The binder covers a patch of uroporphyrinogen-III C-methyltransferase from Sphaerotilaceae where helices meet a cluster of loops. The helices offer mostly nonpolar side chains, while the loops present exposed backbone and several lysines and arginines. The binder is a 72-residue miniprotein. Every structure and binding outcome here is a prediction from a computed model of the interface, not a measurement.

Target sequence: MNAFPETPYLLADPSRYGHVTLLGAGPGDPELLTIKAAKALQRSSLVLYDHLVSEEILALAPATAERLYVGKQASRHALPQEQIIELMLRLARSGRSLVRLKGGDGYIFGRGGEEAIALAEAGVPFSVIPGLSAAQGAGASAGIPLTHRDHAGALVFATGHLRSDRQAVDLDWEALARPRQTLVIYMGVGTLPVICRELVAHGLAADTPAAIVERATMPDERCLTGTVTTLPMLAAQQKVRTPALIVIGSVVGLRPLLAQRRRETNELEACA

Starting binder: GVEDNLPEGYYLVEETDDLTKEEAIEMIKNGEAYLIGYDEENDILYVFDYEKGAMYAFEGDKVYVYEYDDDY

A model of the two together, with the target as the first chain:
Amino acid sequence: MNAFPETPYLLADPSRYGHVTLLGAGPGDPELLTIKAAKALQRSSLVLYDHLVSEEILALAPATAERLYVGKQASRHALPQEQIIELMLRLARSGRSLVRLKGGDGYIFGRGGEEAIALAEAGVPFSVIPGLSAAQGAGASAGIPLTHRDHAGALVFATGHLRSDRQAVDLDWEALARPRQTLVIYMGVGTLPVICRELVAHGLAADTPAAIVERATMPDERCLTGTVTTLPMLAAQQKVRTPALIVIGSVVGLRPLLAQRRRETNELEACA
Amino acid sequence: GVEDNLPEGYYLVEETDDLTKEEAIEMIKNGEAYLIGYDEENDILYVFDYEKGAMYAFEGDKVYVYEYDDDY
């Protein structure tokens, strides 16, 4: 199946290029879209999206809007980012304005910076609409404040994604293992044993509370809690699904109090 | 089977006989692998190889190597 439209012809005059909106769709719940994001979707005629964007969010685009999926194919291989960028450039140069719709926030482990640089270098007009990042959604929905004056004065986002050459995760482990900070790992389920081993080897207490928030903000969300040393086994035994975030720090210990309070509120609201 | 115990997202990348359960246990003792689990009923050992970044499942004389799709 051809995932791309027929090749458009290119316009000679850059003043006639389409405008590209790099748009953050938030962590999953459609009600967590920004107002600006929702309005941009409602005005769109062409939307490029991946598997992290729900049908409910896509439905905000007009029925007449063309929707192009640029995520994983049937073979489970993602398109190279360069091909996605080339497609955006070709569509814009043909005079088509489009929305590049990304889960979370495109500038936070979404490769939106690479897309923006390519658009700028090609003279394509563009704008960026931020979204709530998955970490913000996960913290709110799972009852885990990411900072707290008695627990964490700093918040660090890091990725657990392997480099393209399959080398081990190469992070500044000493900086990530510091006390009194919350570490949120994006795309870290597959490398969780490495991440946890390195953190402990670089000084993080072996019993540091840790959580996995699976499918944050969605109806089927799960939160699994353990310690930095038990979390890799827990993830495998509980068959954690993607997308999932790893939260490491003493703030995870606040969940029993805060999730109970949120559950009481939700039970009253649900009444069903 | 081996895949009955695996989370969604793991995919097979290699089938080999280059490593034994005894060698995997030694790797765990030496800090070279992390014990994920053991299925006692089917005698399947699951370990994560730190250097390779991959899950190894040991069933009988066969070793199945899995990687995880964590793409965002």

Each step mutates the best design so far and is compared with it. The first changes the binder's Asp4 to Glu and Tyr50 to Leu, both in loops. Asp4 makes a backbone hydrogen bond to the target's Lys239, and Tyr50 rests on its Pro193, Val194 and Arg197. Introducing the pair lowers predicted affinity, so the starting design stays. No reliable pose emerges, and neither mutation can be singled out.

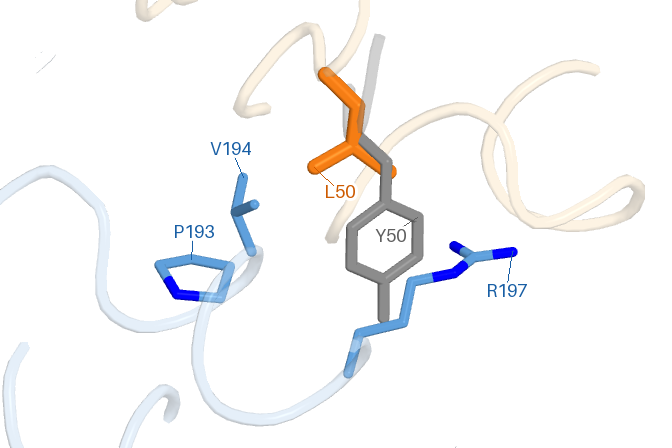
Tyr50 to Leu beside Pro193, Val194 and Arg197, with the old side chain gray, the new one orange and target residues blue. Each close-up shows one of several predicted models, with close polar atoms joined by dashes; the text follows the consensus of the predictions, so the two can differ.

Step two changes Tyr68 to His in the binder's fifth strand, where the tyrosine lies against the target's Val189, Gly190 and Thr242. With histidine in place, predicted binding is stronger, and the mutation is kept. His68 touches only Gly190, but the binder's Glu8 gains a backbone hydrogen bond with the target's Val240 and contact with Arg241. The smaller ring may let the binder settle closer to these loops, although its Glu67 loses a salt bridge to the target's Arg166.

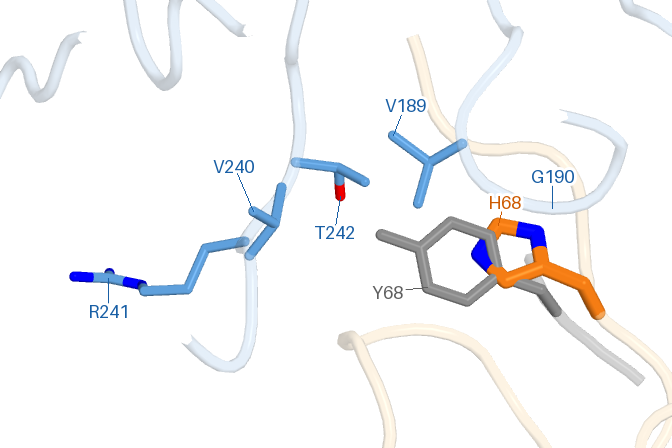
Tyr68 to His with the target's Val189, Gly190, Val240, Arg241 and Thr242.

Next come Ile36 to Leu in the second strand and Phe48 to Tyr in the third. Ile36 touches the target's Pro232, and Phe48 covers its Pro193 and Val194. For this binder, the pair is predicted to help binding, and both carry forward. Leu36 reaches the target's Ala236 as well as Pro232, while Tyr48 preserves the ring's contacts. Wider coverage of the nonpolar helices is a plausible reason, though either mutation could be responsible.

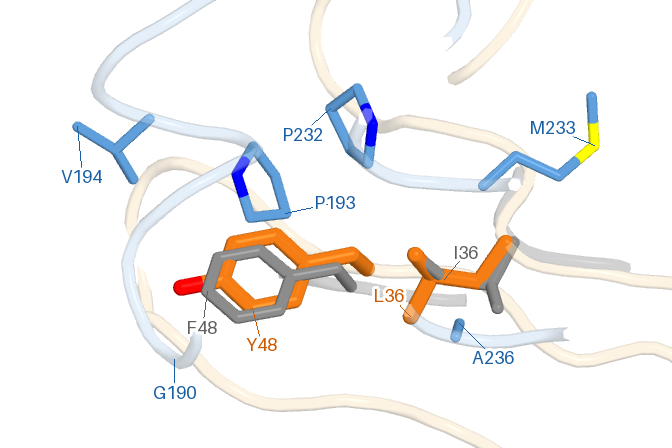
Ile36 to Leu and Phe48 to Tyr near the target's Pro193, Val194, Pro232 and Ala236.

Step four changes Asn5 to Gln and Tyr10 to Leu. These binder residues only graze the target, at Lys239 and Gly190 respectively. As a result of the mutations, computed affinity decreases sharply, and both are dropped. The variant has no dependable pose, and such faint contacts do not explain the loss.

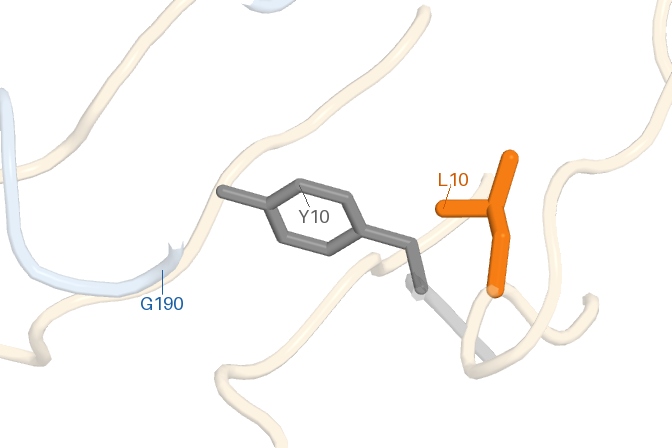
Tyr10 to Leu, laid onto the earlier pose, near the target's Gly190.

Step five changes Ala54 to Ile, at a fourth-strand position with no steady target contact. After this mutation, the binder is expected to hold on far more loosely, so alanine stays. No convincing pose is found. A bulky, branched side chain may crowd the binder's own fold.

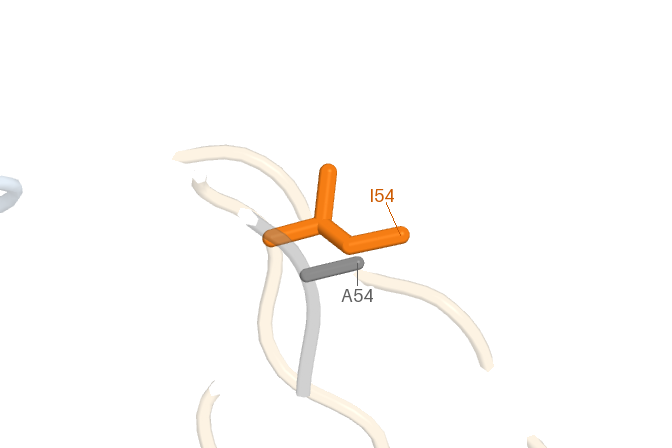
Ala54 to Ile, with no target residue close enough to draw.

Step six changes the neighboring Gly53 to Ile. The glycine also lacks lasting contact with the target. Introducing isoleucine raises predicted affinity, and this becomes the best design so far. Ile53 nestles against the target's Leu162 and makes a backbone hydrogen bond to Arg166, while the binder's Glu8 regains hydrogen bonds to Val240 and Thr242. The likely benefit is a nonpolar side chain meeting a leucine that glycine could not reach.

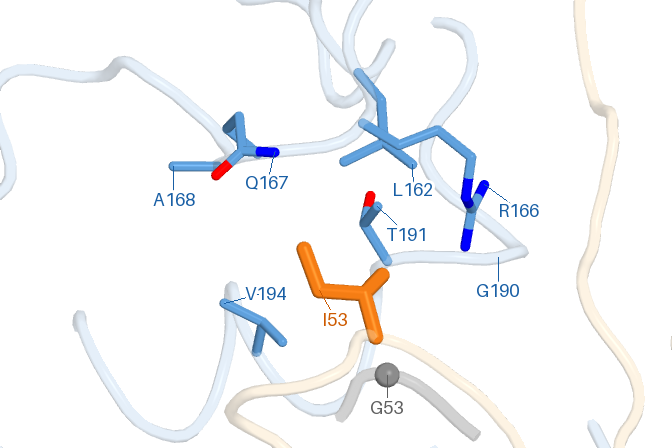
Gly53 to Ile with the target's Leu162, Arg166 and nearby residues.

Step seven changes Pro7 to Phe and Glu8 to Thr in the binder's N-terminal loop. Pro7 touches the target's Ala236, while Glu8 hydrogen bonds with Val240 and Thr242 and leans on Arg241. With these mutations in place, modelled binding is weaker, and neither is kept. Phe7 spreads from the target's Val189 to Ala236, and Thr8 bonds to the Val240 backbone. However, the pose shifts, and the binder's Asp4 and Ile53 lose their hydrogen bonds. The new packing seems to come at the expense of the existing fit.

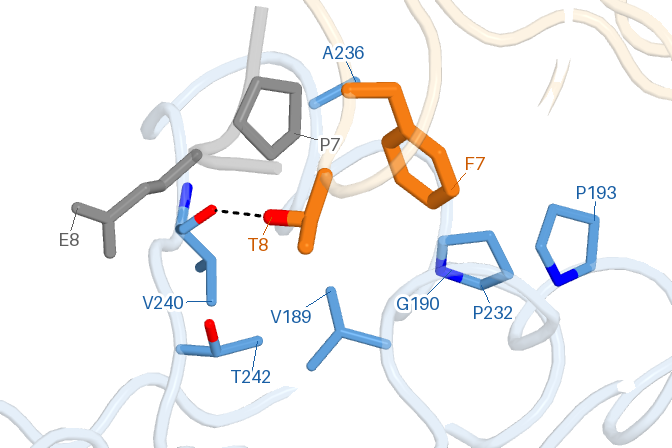
Pro7 to Phe and Glu8 to Thr near the target's Val189, Pro193, Ala236, Val240 and Thr242.

Step eight changes Asp4 to Val and Pro7 to Asp, the binder residues that meet the target's Lys239 and Ala236. For this binder, the combination is predicted to hinder binding and is set aside. Neither new residue holds a contact, and the binder's Glu8 loses its hydrogen bonds to Val240 and Thr242. Replacing the rigid proline may loosen the loop, but Val4 could also contribute.

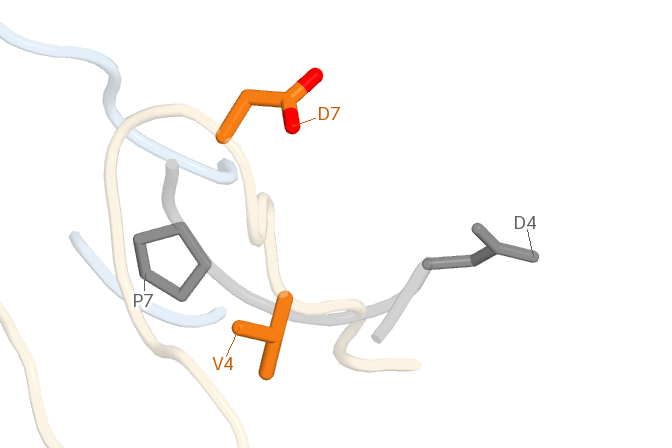
Pro7 to Asp and Asp4 to Val, with the old binder laid onto the new pose and no target residue close enough to draw.

Step nine changes Glu59 to Tyr, at a fourth-strand position with no regular target partner. As a result, predicted affinity falls steeply, and glutamate stays. The pose becomes uncertain, and the contacts offer no explanation.

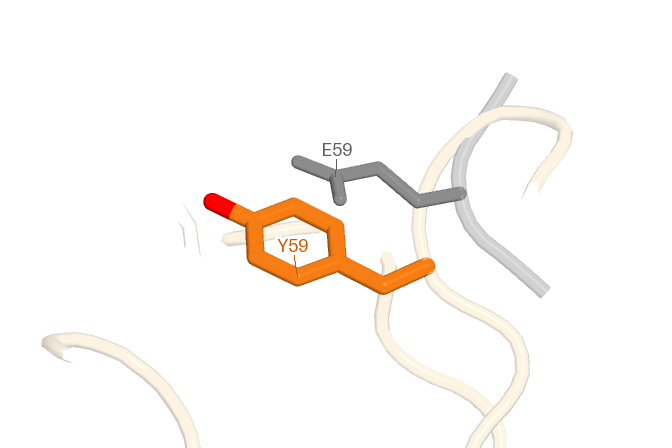
Glu59 to Tyr, laid onto the earlier pose, with no target residue close enough to draw.

Step ten changes Tyr48 to Arg. In the best design so far, this tyrosine covers the target's Pro193 and Val194 and hydrogen bonds to the Gly190 backbone. After the mutation, the binder is predicted to hold on much more loosely, so tyrosine remains. No trustworthy pose is obtained. A flexible, charged side chain is probably a poor substitute for a ring on this nonpolar patch.

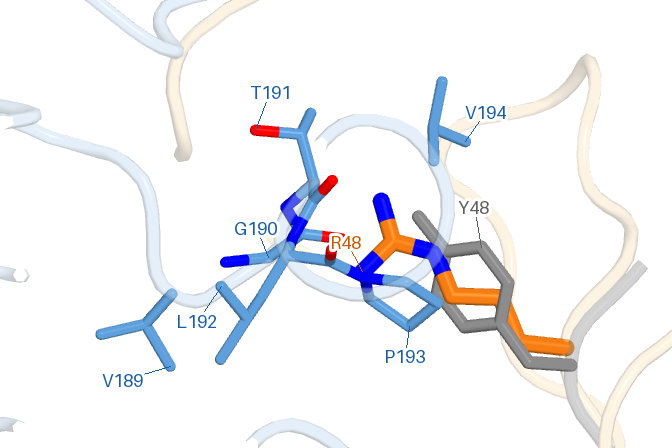
Tyr48 to Arg, laid onto the earlier pose, beside the target's Gly190, Pro193 and Val194.

Step eleven pairs Tyr34 to Ser with Tyr50 to Leu. Tyr34, in the second strand, lies across the target's Pro193, Pro232 and Met233 and hydrogen bonds to the backbone of Thr229 and Met233. Tyr50 rests on Pro193, Val194 and Arg197. Introducing both mutations greatly lowers computed affinity, and they are discarded. Leu50 retains the same partners, whereas Ser34 has only a hydrogen bond to the target's Arg197. This points toward the lost ring at position 34, without isolating it.

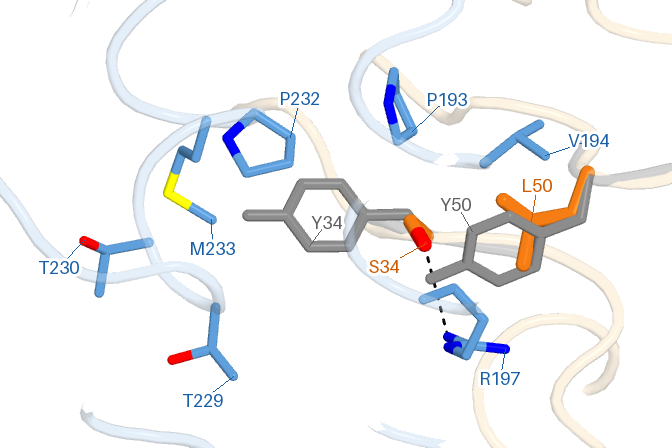
Tyr34 to Ser and Tyr50 to Leu with the target's Pro193, Val194, Arg197, Pro232 and Met233.

Step twelve changes Asn5 to Ala and Leu36 to Tyr. Asn5 brushes the target's Ala236 and Lys239, and Leu36 sits on Pro232 and Ala236. With the pair in place, predicted binding is weaker, and the design stays as it was. Ala5 remains peripheral, Tyr36 loses Pro232, and the binder's Tyr34 loses its bond to Thr229. The ring at position 36 may be too large to sit well against this helix.

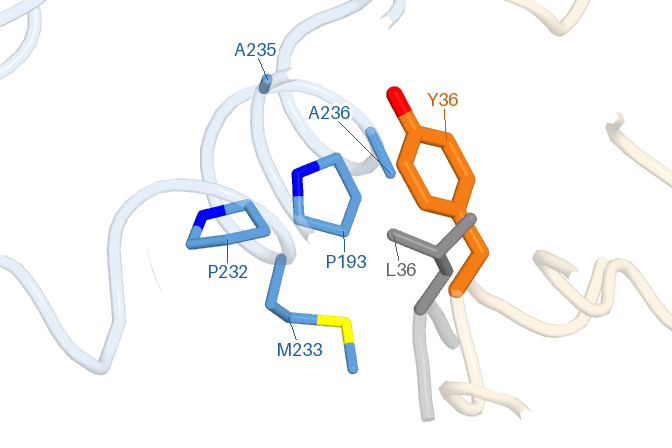
Leu36 to Tyr near the target's Pro232, Met233 and Ala236.

Step thirteen changes Glu8 to Arg and Tyr34 to Lys. Glu8 holds the target's loop from Val240 to Thr242, and Tyr34 bridges its Pro193 and Pro232. For this binder, the pair is expected to hinder binding severely, and it goes no further. There is no reliable pose to inspect. Arg8 might be repelled by the target's Lys239 and Arg241, and Lys34 would replace a ring with a charge on nonpolar surface.

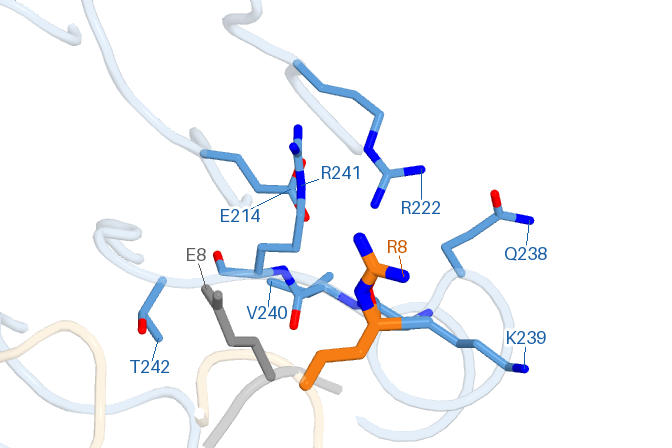
Glu8 to Arg near the target's Lys239, Val240, Arg241 and Thr242.

Step fourteen changes Tyr34 to Phe and Asp70 to Leu. Tyr34 both packs and hydrogen bonds around the target's Met233, while Asp70, in the C-terminal loop, only skims Met187. As a result of these mutations, modelled affinity decreases, and both are left behind. Phe34 preserves the packing but not the hydrogen bonds, and the binder's Leu36 slips off Pro232. Leu70 gains contact with the target's Leu162 and a backbone bond to His161. The missing hydroxyl may matter, though Leu70 could share the responsibility.

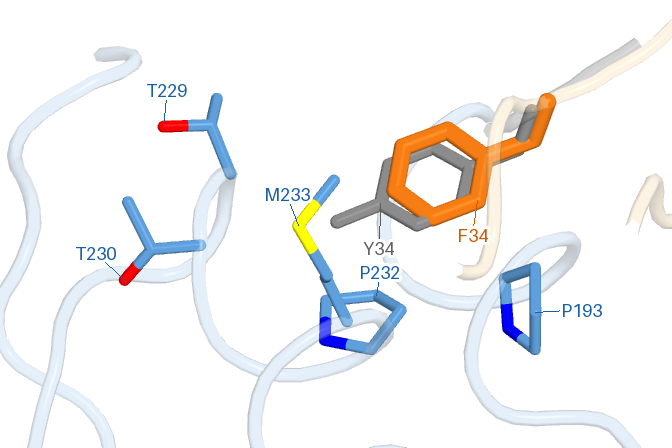
Tyr34 to Phe beside the target's Pro193, Thr229, Pro232 and Met233.

Step fifteen changes Leu35 to Glu, at a second-strand position that scarcely reaches the target's Met233. After this mutation, the binder's predicted hold is far looser, so leucine stays. No clear pose emerges. Strand side chains alternate in direction, so this one may face the binder's core, where a charge would be costly.

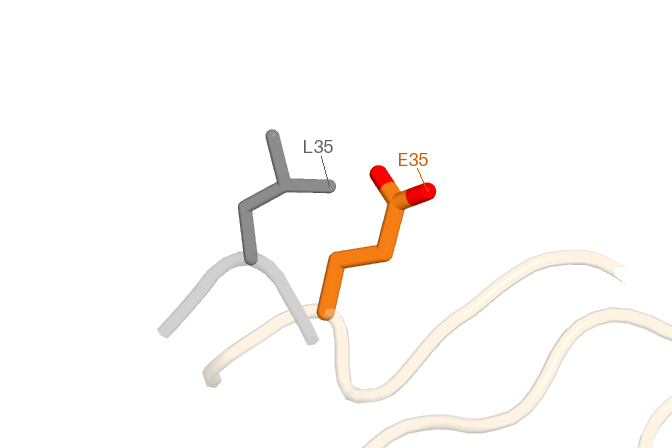
Leu35 to Glu, with no target residue close enough to draw.

Step sixteen changes Tyr48 to Gly and Lys52 to Arg. Tyr48 engages the target's Gly190, Pro193 and Val194, while Lys52, in a loop, lightly touches Arg166. Introducing the pair lowers predicted affinity by a large margin, and neither is retained. The pose is again uncertain. Losing the ring is the likelier cause, since Tyr48 to Arg alone was also very unfavorable.

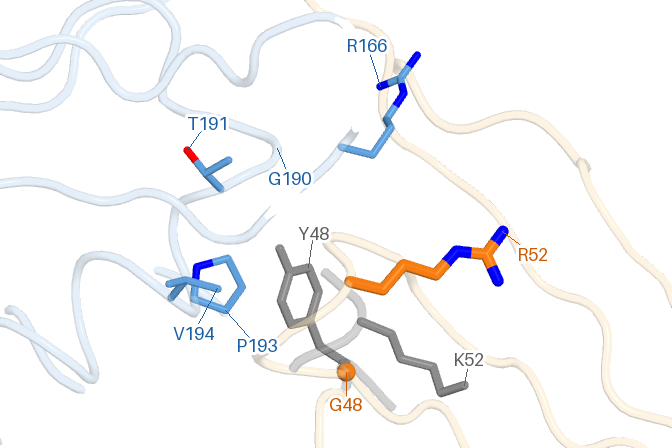
Tyr48 to Gly and Lys52 to Arg near the target's Arg166, Gly190, Pro193 and Val194.

Step seventeen changes Gly37 to Leu in the second strand and Met55 to Leu in the fourth. Neither original residue touches the target consistently. With both leucines in place, predicted binding is stronger, and both are kept. Leu37 lies against the target's Ala236 and Gln237, while Leu55 still has no steady contact. The binder's Leu6 gains a backbone bond to Lys239, and its Glu8 trades hydrogen bonds for packing on Lys239 and Val240. Extra helix coverage is a plausible reason, though Leu55 may help from within the binder.

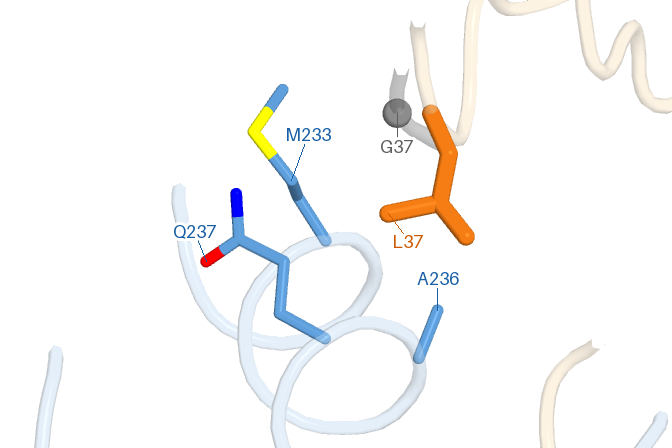
Gly37 to Leu with the target's Met233, Ala236 and Gln237.

This design is the best overall, with a confidently modelled interface and far stronger predicted binding than the start. It carries Ile36 to Leu, Gly37 to Leu, Phe48 to Tyr, Gly53 to Ile, Met55 to Leu and Tyr68 to His.

Final binder: GVEDNLPEGYYLVEETDDLTKEEAIEMIKNGEAYLLLYDEENDILYVYDYEKIALYAFEGDKVYVYEHDDDY

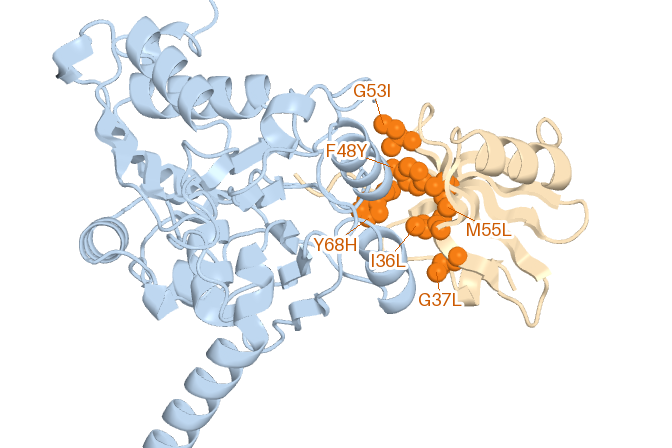
The final complex, with the target pale blue, the binder pale orange and the side chains that differ from the start as orange spheres.

Against this target, the predictions favor nonpolar coverage of the helices. The binder's Tyr48 and Tyr50 cover Pro193 and Val194, while its Tyr34, Leu36 and Leu37 line the stretch from Pro232 to Gln237. Position 48 wants an aromatic ring. Tyrosine at 34 and leucines at 36 and 37 are also favored, though those positions were only changed alongside others. Toward the target's loops, the binder does better with isoleucine than glycine at 53, against Leu162, and with histidine than tyrosine at 68, beside Gly190. Acidic residues complement the basic rim: in the final model, the binder's Glu67 and Asp69 pair with Arg166 and Lys72, and its Glu8 lies along Lys239 to Arg241.

The predictions argue against charged or tiny replacements for the binder's rings at 34 and 48, and against bulk that displaces the pose. They also warn against treating positions with little target contact as free to change, since Leu35 to Glu, Ala54 to Ile and Glu59 to Tyr each bring a large predicted loss on their own.